Target, a CBM-cenC domain-containing protein from Verrucomicrobiota (possibly one domain of a longer protein): MSYRVSLTVLLAAMASFSSLCRADEALNLENPGFEADRQGWVWGKEDSESELSRVTTESAYKGKLGLSVIVADGEQAPMGSSVLSNKVPVEPGSVYRMTFYARCNEKSGIGVMLQFYNEGFSIVGDAKQILPMEVGDWTEYKVEAPAPPNAAYAAIFIHSWSRNRCNVDFDDFTISKVTKP
Starting binder, a 69-residue minibinder: MTEEEKKALKDFLKAMEELKERVEEIIEDESEENTPEVKEEKIQAALDEGEVRMDNFLLTIKYLRRLRK

Structure prediction before any mutation:
Amino acid sequence: MSYRVSLTVLLAAMASFSSLCRADEALNLENPGFEADRQGWVWGKEDSESELSRVTTESAYKGKLGLSVIVADGEQAPMGSSVLSNKVPVEPGSVYRMTFYARCNEKSGIGVMLQFYNEGFSIVGDAKQILPMEVGDWTEYKVEAPAPPNAAYAAIFIHSWSRNRCNVDFDDFTISKVTKP
Amino acid sequence: MTEEEKKALKDFLKAMEELKERVEEIIEDESEENTPEVKEEKIQAALDEGEVRMDNFLLTIKYLRRLRK
Repeated sequence: MSYRVSLTVLLAAMASFSSLCRADEALNLENPGFEADRQGWVWGKEDSESELSRVTTESAYKGKLGLSVIVADGEQAPMGSSVLSNKVPVEPGSVYRMTFYARCNEKSGIGVMLQFYNEGFSIVGDAKQILPMEVGDWTEYKVEAPAPPNAAYAAIFIHSWSRNRCNVDFDDFTISKVTKP
Repeated sequence: MTEEEKKALKDFLKAMEELKERVEEIIEDESEENTPEVKEEKIQAALDEGEVRMDNFLLTIKYLRRLRK
């Protein structure tokens, strides 16, 4: 009798615990750590070609390469610096989490957006992290948002506004579908 | 221009028209809460959104064209 009761309670507890510990589903970002240099990302191109966003060895958090975004004081890019990941499919109403590492080498006016798109690739929502105005070592940032009702895709959009300056390094981006808590 | 690119352009133009209307409403709002400083902040936020939408449109066109290659 006690063995059966104890085993049943143990199995139920294990099942409940497993349900609480479900892993998030990683989505398929191309070149999320920049180890394949510029591949997989779409780059703001001026000729215009701003050297503002570069893949460098000095900007690596992990591996050999990371992303550097520098808009120096008094410099201007007509449209700022913009870098866009590949788009990944999402389900409306599901919650998604973007994570990344960033190191702020001076104050910033740069944002990192988890952006949602409809089937026509138009923005229908986002969640963003504005980076700190102070120098800081490598920090992990996390942003969560539910996909809007008409969302079909998400992407990571890294954007410095034309009115701002920044000097930031980025590496190791992820997008995951959050499983129910 | 592909149908996907046309759709993206039309949606971008619609979003910019909505931003224009929002800026006009801010300018015309004479409530006491809408001080000159508050108006300036609201207008700057609209301009910041406009930059995001324009850059995203341009990069989306690049993305779509890369998929065809």

The site is a patch of the target's strands with loops around it. The strands offer a largely nonpolar surface, including Val42, Trp43, Val83, Leu84 and Phe157, with polar groups such as Ser82, Tyr117 and His159 mixed in. The loops add Lys87, Phe121, Ser122, Ile123, Ser162 and Arg163. The starting binder lies across this patch mostly with its second helix, where Leu59 covers Val42, Ser82, Val83 and Leu84, while Asp11 on the first helix reaches Ser122. Every structure and every binding outcome below was computed; nothing was measured at the bench. Each step tried one mutation on the incumbent, meaning the best design so far.

Step 1 put valine in place of Glu51, on helix 2. This mutation was predicted to weaken binding to the target by a large margin, so the starting design remained the incumbent. Glu51 had packed against the target's Trp161 and hydrogen-bonded to Ser162, through both that residue's side chain and its backbone. The model gave no reliable placement for Val51, so its new contacts can't be read. A likely reason for the loss is that valine's nonpolar side chain cannot form those hydrogen bonds.

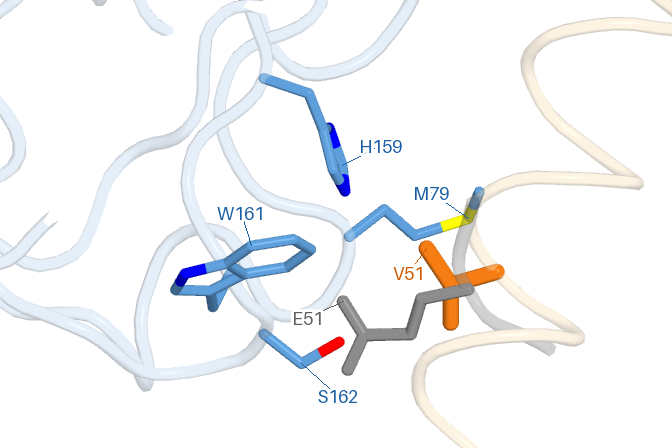
Valine in place of Glu51, with the old side chain in gray, the new one in orange and the target's Met79, His159, Trp161 and Ser162 in blue. Only one of the repeated predictions is pictured each time, with dashes for its possible hydrogen bonds; the text follows the consensus of the predictions, so the two can differ.

Step 2 looked at leucine in place of Ala8, on helix 1. Predicted call: enhanced binding, and the mutation was carried forward. Ala8 had made only slight contact with the target's Gly120 and Ser122, whereas Leu8 packed properly against Ser122. Elsewhere, the binder's Glu51 picked up a hydrogen bond to His159, and its Thr60 now packed on Lys87. The larger nonpolar side chain probably helped by filling space that alanine left open.

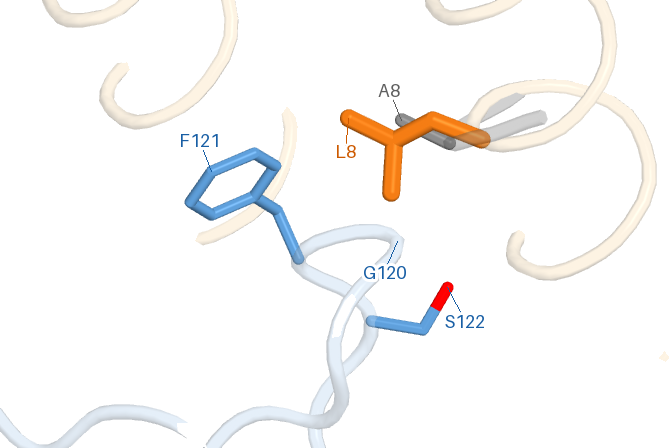
Leucine in place of Ala8, shown with the target's Gly120, Phe121 and Ser122.

Step 3 was glutamate in place of Lys62, on helix 2. When this mutation was introduced into the incumbent, predicted binding was essentially unchanged, and the incumbent was kept. Lys62 had packed on the target's Val42, hydrogen-bonded to the backbone of Trp43 and formed a salt bridge with Asp47. Glu62 kept only the Val42 contact. Reversing the charge beside an aspartate would normally be expected to cost something, and the contacts don't explain why it didn't here.

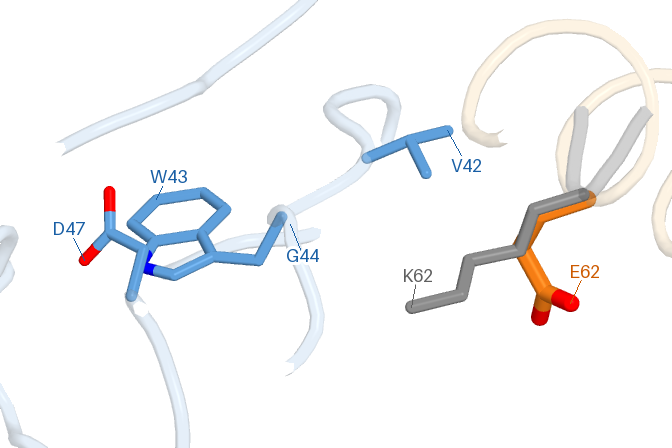
Glutamate in place of Lys62, shown with the target's Val42, Trp43, Gly44 and Asp47.

Step 4 put threonine in place of Tyr63, one position further along helix 2. It was predicted to weaken binding to the target, and the incumbent stood. Tyr63 had packed on the target's Val42, Asn86 and Lys87, with a side-chain hydrogen bond to the backbone of Lys87. Thr63 retained only a glancing contact with Val42. The binder's Glu51 also lost its hydrogen bond to His159. Threonine is probably just too small to replace the tyrosine's broad aromatic contact.

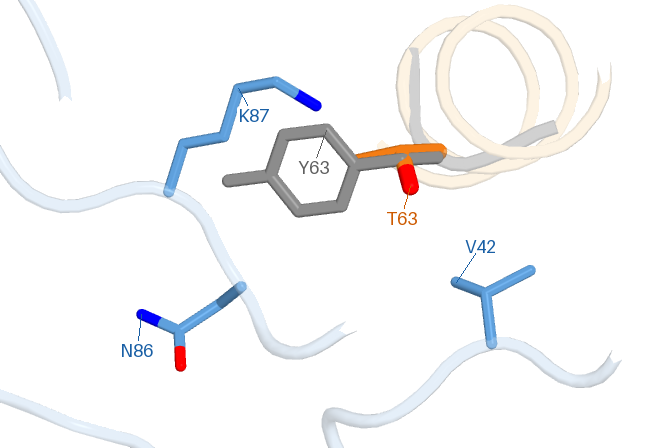
Threonine in place of Tyr63, shown with the target's Val42, Asn86 and Lys87.

Step 5 went back to position 62 and looked at asparagine in place of Lys62. Predicted call: reduced binding, so the lysine stayed. The incumbent's Lys62 contacts were those described in step 3: packing on Val42, the hydrogen bond to the backbone of Trp43, and the salt bridge with Asp47. Asn62 held no steady contact with the target at all. Set beside the glutamate result, this suggests that a side chain long enough to keep touching Val42 may matter more here than the salt bridge.

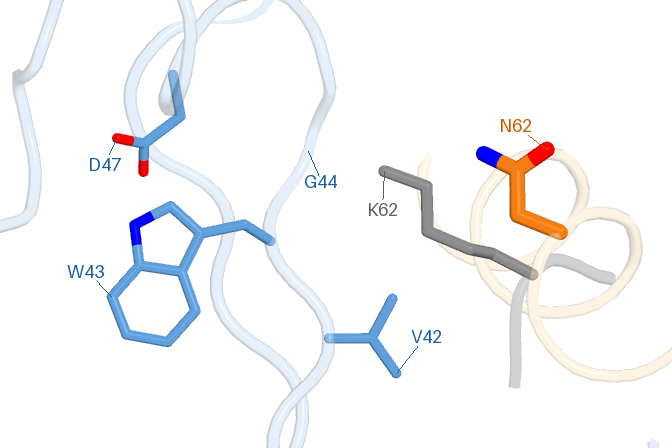
Asparagine in place of Lys62, shown with the target's Val42, Trp43, Gly44 and Asp47.

Step 6 tried proline in place of Leu8, the helix 1 residue introduced in step 2. With this mutation in the incumbent, predicted binding to the target was weakened, and leucine was retained. Leu8 had packed on the target's Ser122. Pro8 only grazed Gly120 and Ser122, much as the original alanine had. Small gains elsewhere, with Glu51 packing on Ser162 and Asp55 on Phe157, did not make up for it. The likeliest reading is that proline's smaller side chain covers too little of this loop.

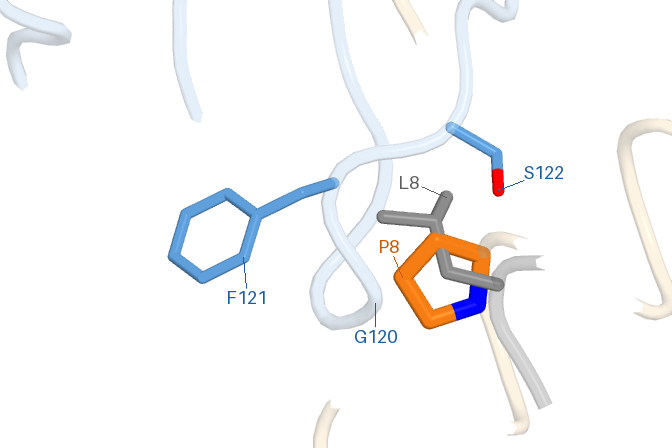
Proline in place of Leu8, shown with the target's Gly120, Phe121 and Ser122.

Step 7 was glutamate in place of Asp48, near the start of the contact stretch on helix 2. This mutation was predicted to weaken binding to the target, leaving the incumbent in place. Asp48 had packed on the target's Trp161, made a hydrogen bond to it from its own backbone, and formed a salt bridge with Arg163. Glu48 kept both Trp161 contacts but lost the salt bridge. The charge is the same, so the extra length of glutamate probably fits less well opposite Arg163.

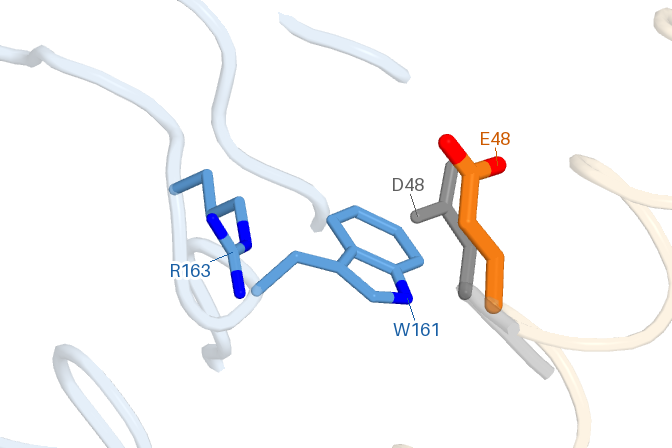
Glutamate in place of Asp48, shown with the target's Trp161 and Arg163.

Step 8 looked at methionine in place of Asp55, in the middle of helix 2. Predicted call: enhanced binding, and the mutation joined Leu8 in the incumbent. Asp55 had hydrogen-bonded to the target's Ser82 and His159 and packed on Ser82. Met55 gave up both hydrogen bonds but packed on Met79 as well as Ser82. A few neighboring contacts also went, including Val52 on His159. The gain probably reflects a long, nonpolar side chain meeting another one, the target's Met79.

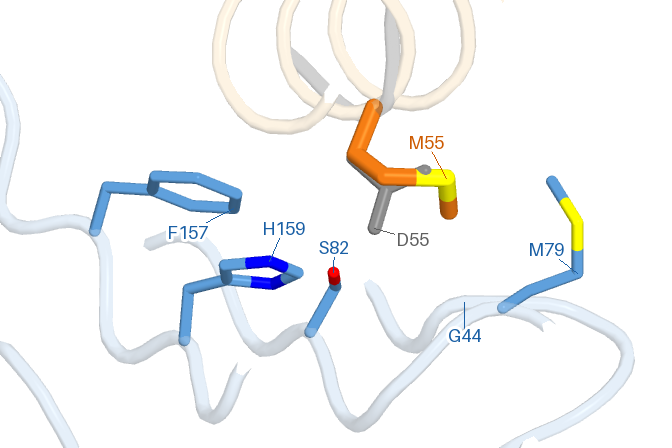
Methionine in place of Asp55, shown with the target's Gly44, Met79, Ser82, Phe157 and His159.

Step 9 put tyrosine in place of Arg53, on helix 2. Introduced into the incumbent, it weakened predicted binding, so it was dropped. Arg53 had only brushed the target's Ile123, while Tyr53 packed on it. On local contact alone that looks like a gain. The one recorded loss was elsewhere, where the binder's Leu59 no longer packed on Val83. That may be part of the cost, but the contacts don't settle the matter.

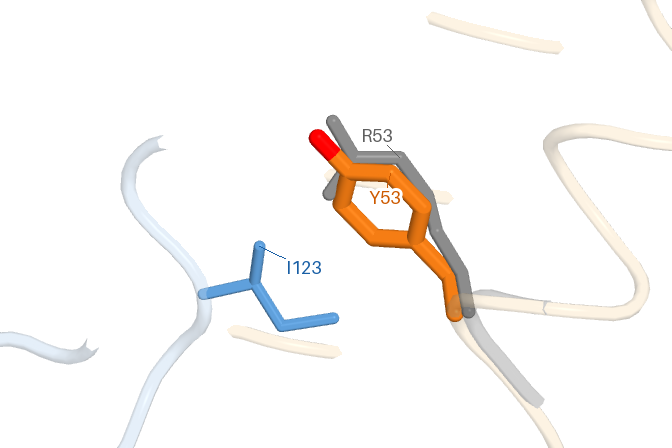
Tyrosine in place of Arg53, shown with the target's Ile123.

Step 10 was histidine in place of Leu59, at the center of the helix 2 contact. It was predicted to weaken binding to the target by a large margin, and the incumbent was unchanged. Leu59 had packed on six target residues: Val42, Trp43, Gly44, Ser82, Val83 and Leu84. His59 kept Val42, Trp43 and Leu84 and added a hydrogen bond to Ser82. Other contacts slipped too, including Asp11 on Ser122 and Met55 on Ser82. A polar ring is probably a poor trade for leucine on such a nonpolar surface.

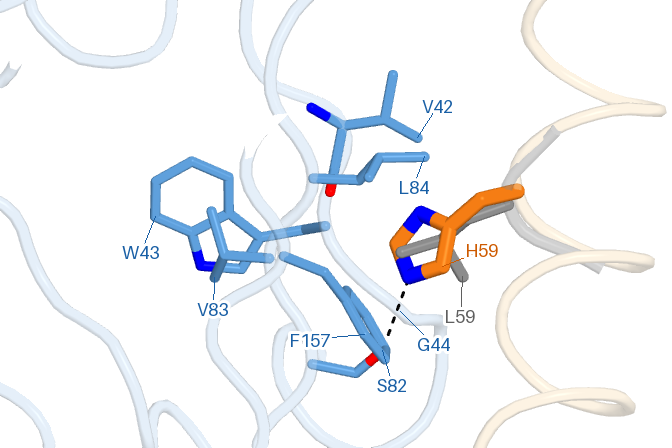
Histidine in place of Leu59, shown with the target's Val42, Trp43, Gly44, Ser82, Val83, Leu84 and Phe157.

Step 11 stayed at that position and looked at tyrosine in place of Leu59. Predicted call: greatly reduced binding, so leucine stayed. The old contacts were the same six-residue set as in step 10. The model did not settle on a dependable position for Tyr59, so there are no new contacts to compare. Tyrosine's greater bulk may be the problem, though that is only a guess without a trustworthy structure.

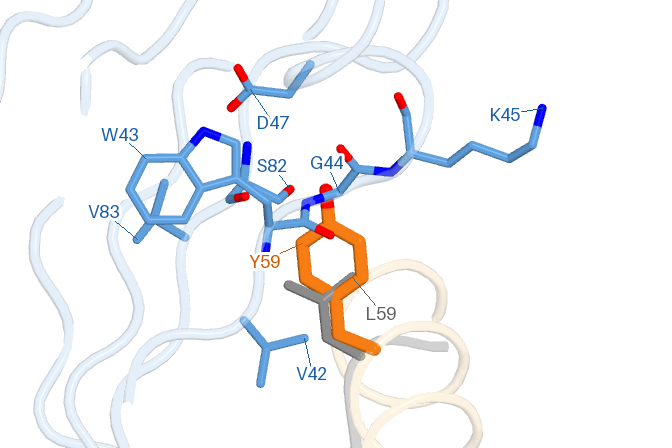
Tyrosine in place of Leu59, laid onto the earlier design's pose, with the target's Val42, Trp43, Gly44, Lys45, Asp47, Ser82 and Val83.

Step 12 moved to helix 1, with glutamine in place of Asp11. In the incumbent, this mutation left predicted binding essentially unchanged, and it was not carried forward. Asp11 had hydrogen-bonded to the target's Ser122 and packed on it, and Gln11 did both as well. The negative charge therefore seems to matter little here, as long as a polar side chain can reach the serine.

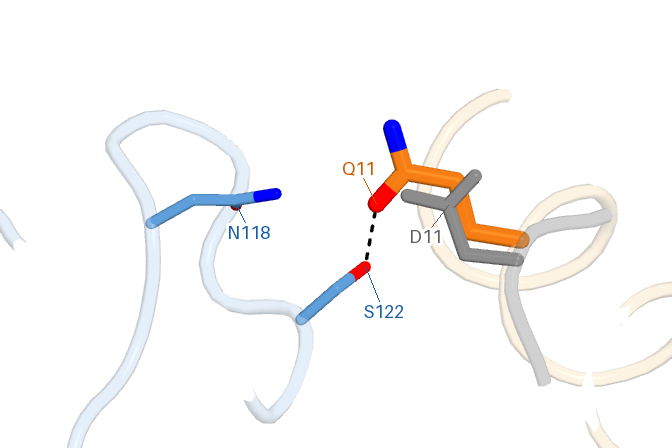
Glutamine in place of Asp11, shown with the target's Asn118 and Ser122.

Step 13 put leucine in place of Val52, on helix 2. It was predicted to leave binding to the target about the same, and valine was kept. Val52 had packed on the target's Met113, Phe157 and Trp161. Leu52 kept Phe157 and Trp161 but exchanged Met113 for His159. Both side chains are nonpolar and similar in size, which probably explains why the swap came out even.

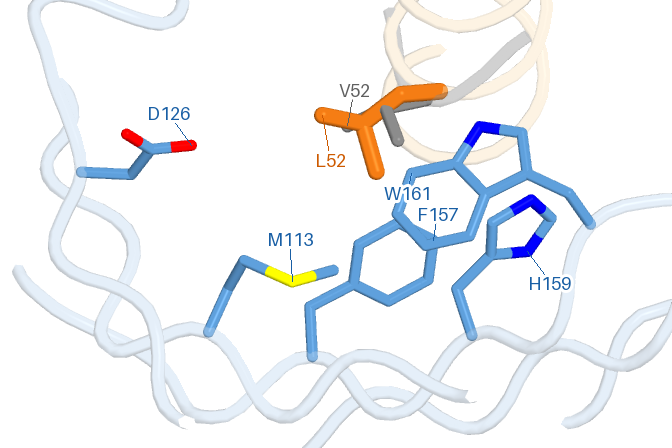
Leucine in place of Val52, shown with the target's Met113, Asp126, Phe157, His159 and Trp161.

Step 14 returned to position 59 and looked at valine in place of Leu59. Predicted call: reduced binding, with the incumbent retained. Of leucine's six partners on the target, Val59 still packed on only Val42 and Leu84. New packing by Met55 on His159 and by Asn56 on Phe157 did not compensate. Valine has the right nonpolar character, so its smaller size is the likely shortfall.

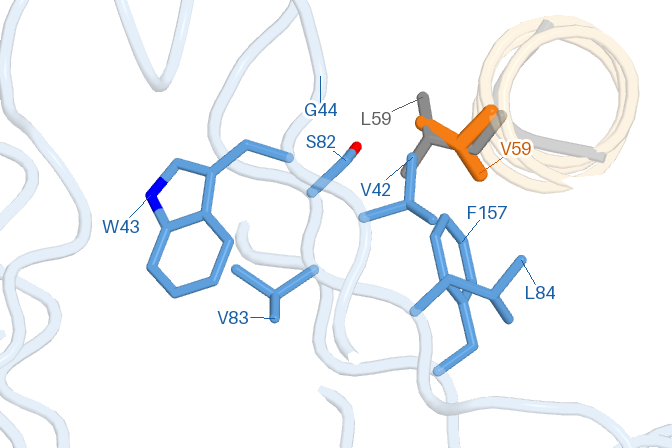
Valine in place of Leu59, shown with the target's Val42, Trp43, Gly44, Ser82, Val83, Leu84 and Phe157.

Step 15 was phenylalanine in place of Leu59. When it was introduced into the incumbent, predicted binding was weakened by a large margin, and leucine stayed once more. Phe59 kept Val42, Trp43, Gly44 and Leu84 and added the target's Phe157, but lost Ser82 and Val83. Around it, Met55 lost Ser82, and Asn56 lost its hydrogen bond to Tyr117. Phenylalanine is fully nonpolar, so the bulk of its aromatic ring is the more likely fault.

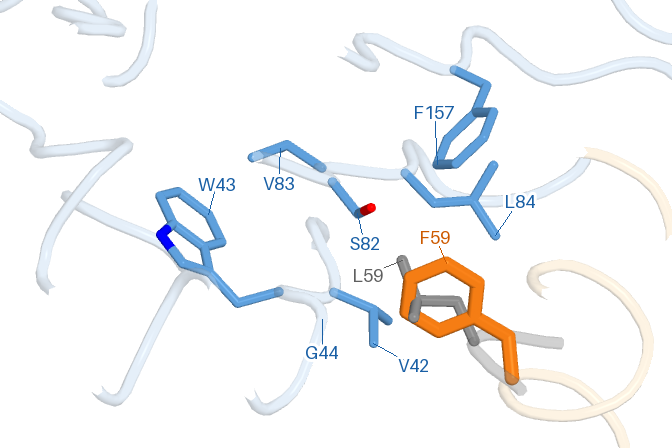
Phenylalanine in place of Leu59, shown with the target's Val42, Trp43, Gly44, Ser82, Val83, Leu84 and Phe157.

Step 16 put aspartate in place of Asn56, on helix 2. This mutation was predicted to strengthen binding to the target, and it became part of the incumbent alongside Leu8 and Met55. Asn56 had hydrogen-bonded to the target's Tyr117 and packed on Tyr117 and Ile123. Asp56 kept all of that and added a hydrogen bond to Gln115, while the neighboring Met55 gained packing on Phe157. The extra polar contact is a plausible source of the gain.

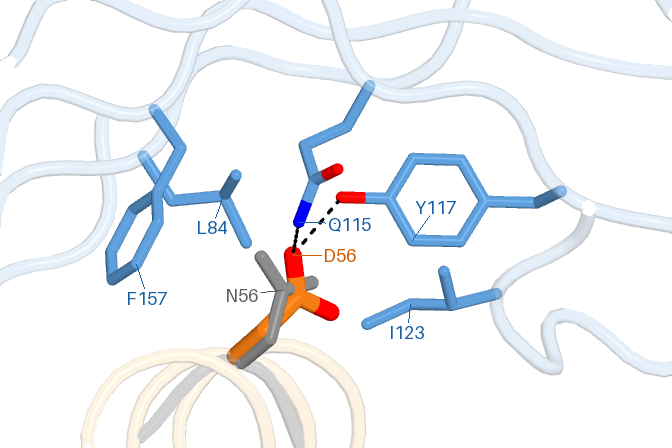
Aspartate in place of Asn56, shown with the target's Leu84, Gln115, Tyr117, Ile123 and Phe157.

Step 17 looked at glutamate in place of Met54, also on helix 2. Predicted call: no real change in binding, so methionine was kept. Met54 had packed on the target's Met79, whereas Glu54 hardly met it. Thr60 gained packing on Phe121 in the same model. Met55 also packs on Met79 in the incumbent, which may be why losing this second nonpolar contact cost so little.

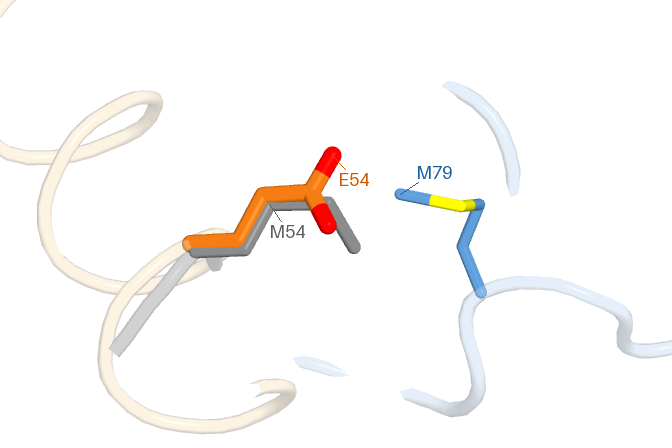
Glutamate in place of Met54, shown with the target's Met79.

Step 18 repeated leucine in place of Val52, this time with Asp56 present. Binding was again predicted to be essentially unchanged, and the incumbent stood. Val52 had packed on the target's Met113, Phe157 and Trp161; Leu52 kept the last two and lost Met113, without picking up His159 this time. The shared contacts with Phe157 and Trp161 probably carry most of what this position offers.

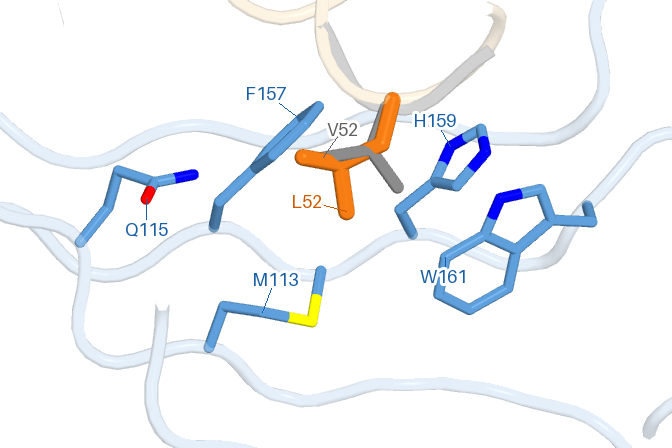
Leucine in place of Val52, shown with the target's Met113, Gln115, Phe157, His159 and Trp161.

That leaves the incumbent from step 16 as the overall best. It carries leucine at 8, methionine at 55 and aspartate at 56, and it was predicted to bind far better than the starting design.

Final binder: MTEEEKKLLKDFLKAMEELKERVEEIIEDESEENTPEVKEEKIQAALDEGEVRMMDFLLTIKYLRRLRK

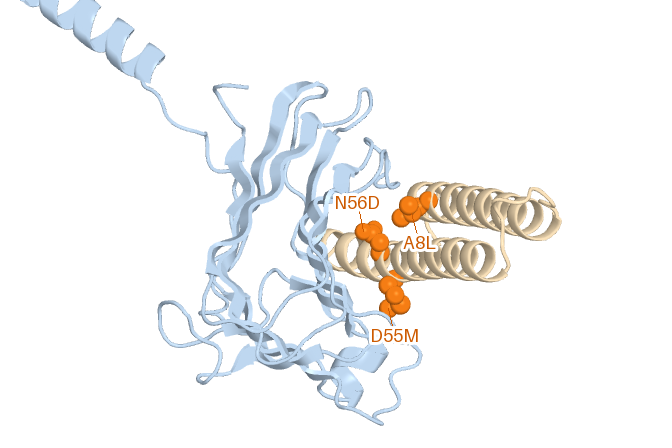
The whole final complex, with the target in pale blue, the binder in pale orange and the side chains that differ from the start as orange spheres.

What does this target want from a binder? The predictions favor a helix with leucine at position 59, set against Val42, Trp43, Gly44, Ser82, Val83 and Leu84. Valine appeared too small there, and histidine, phenylalanine and tyrosine all did much worse, so both polar and aromatic replacements are best avoided. Next to it, methionine at 55 was favored over aspartate, in keeping with nonpolar contact to Met79.

Polar side chains earn their place where they have a definite partner. The predictions favor Glu51 near Ser162, Asp48 opposite Arg163 rather than the longer glutamate, and Asp56 near Gln115 and Tyr117. Tyr63 should keep its broad contact with Val42, Asn86 and Lys87; threonine there was too little. On helix 1, leucine at 8 was favored over both alanine and proline for covering Ser122.

Other positions looked more forgiving. Position 11 accepted aspartate or glutamine, 52 accepted valine or leucine, and 54 accepted methionine or glutamate. Position 62 tolerated lysine or glutamate but not asparagine, which hints that reach to Val42 counts for more than charge. Tyrosine at 53 is one to avoid, even though it gained a contact and the reason remains unclear. Gln44, Thr60, Leu64 and Arg66 also touch the target in the final model, but none was mutated, so their importance is still open.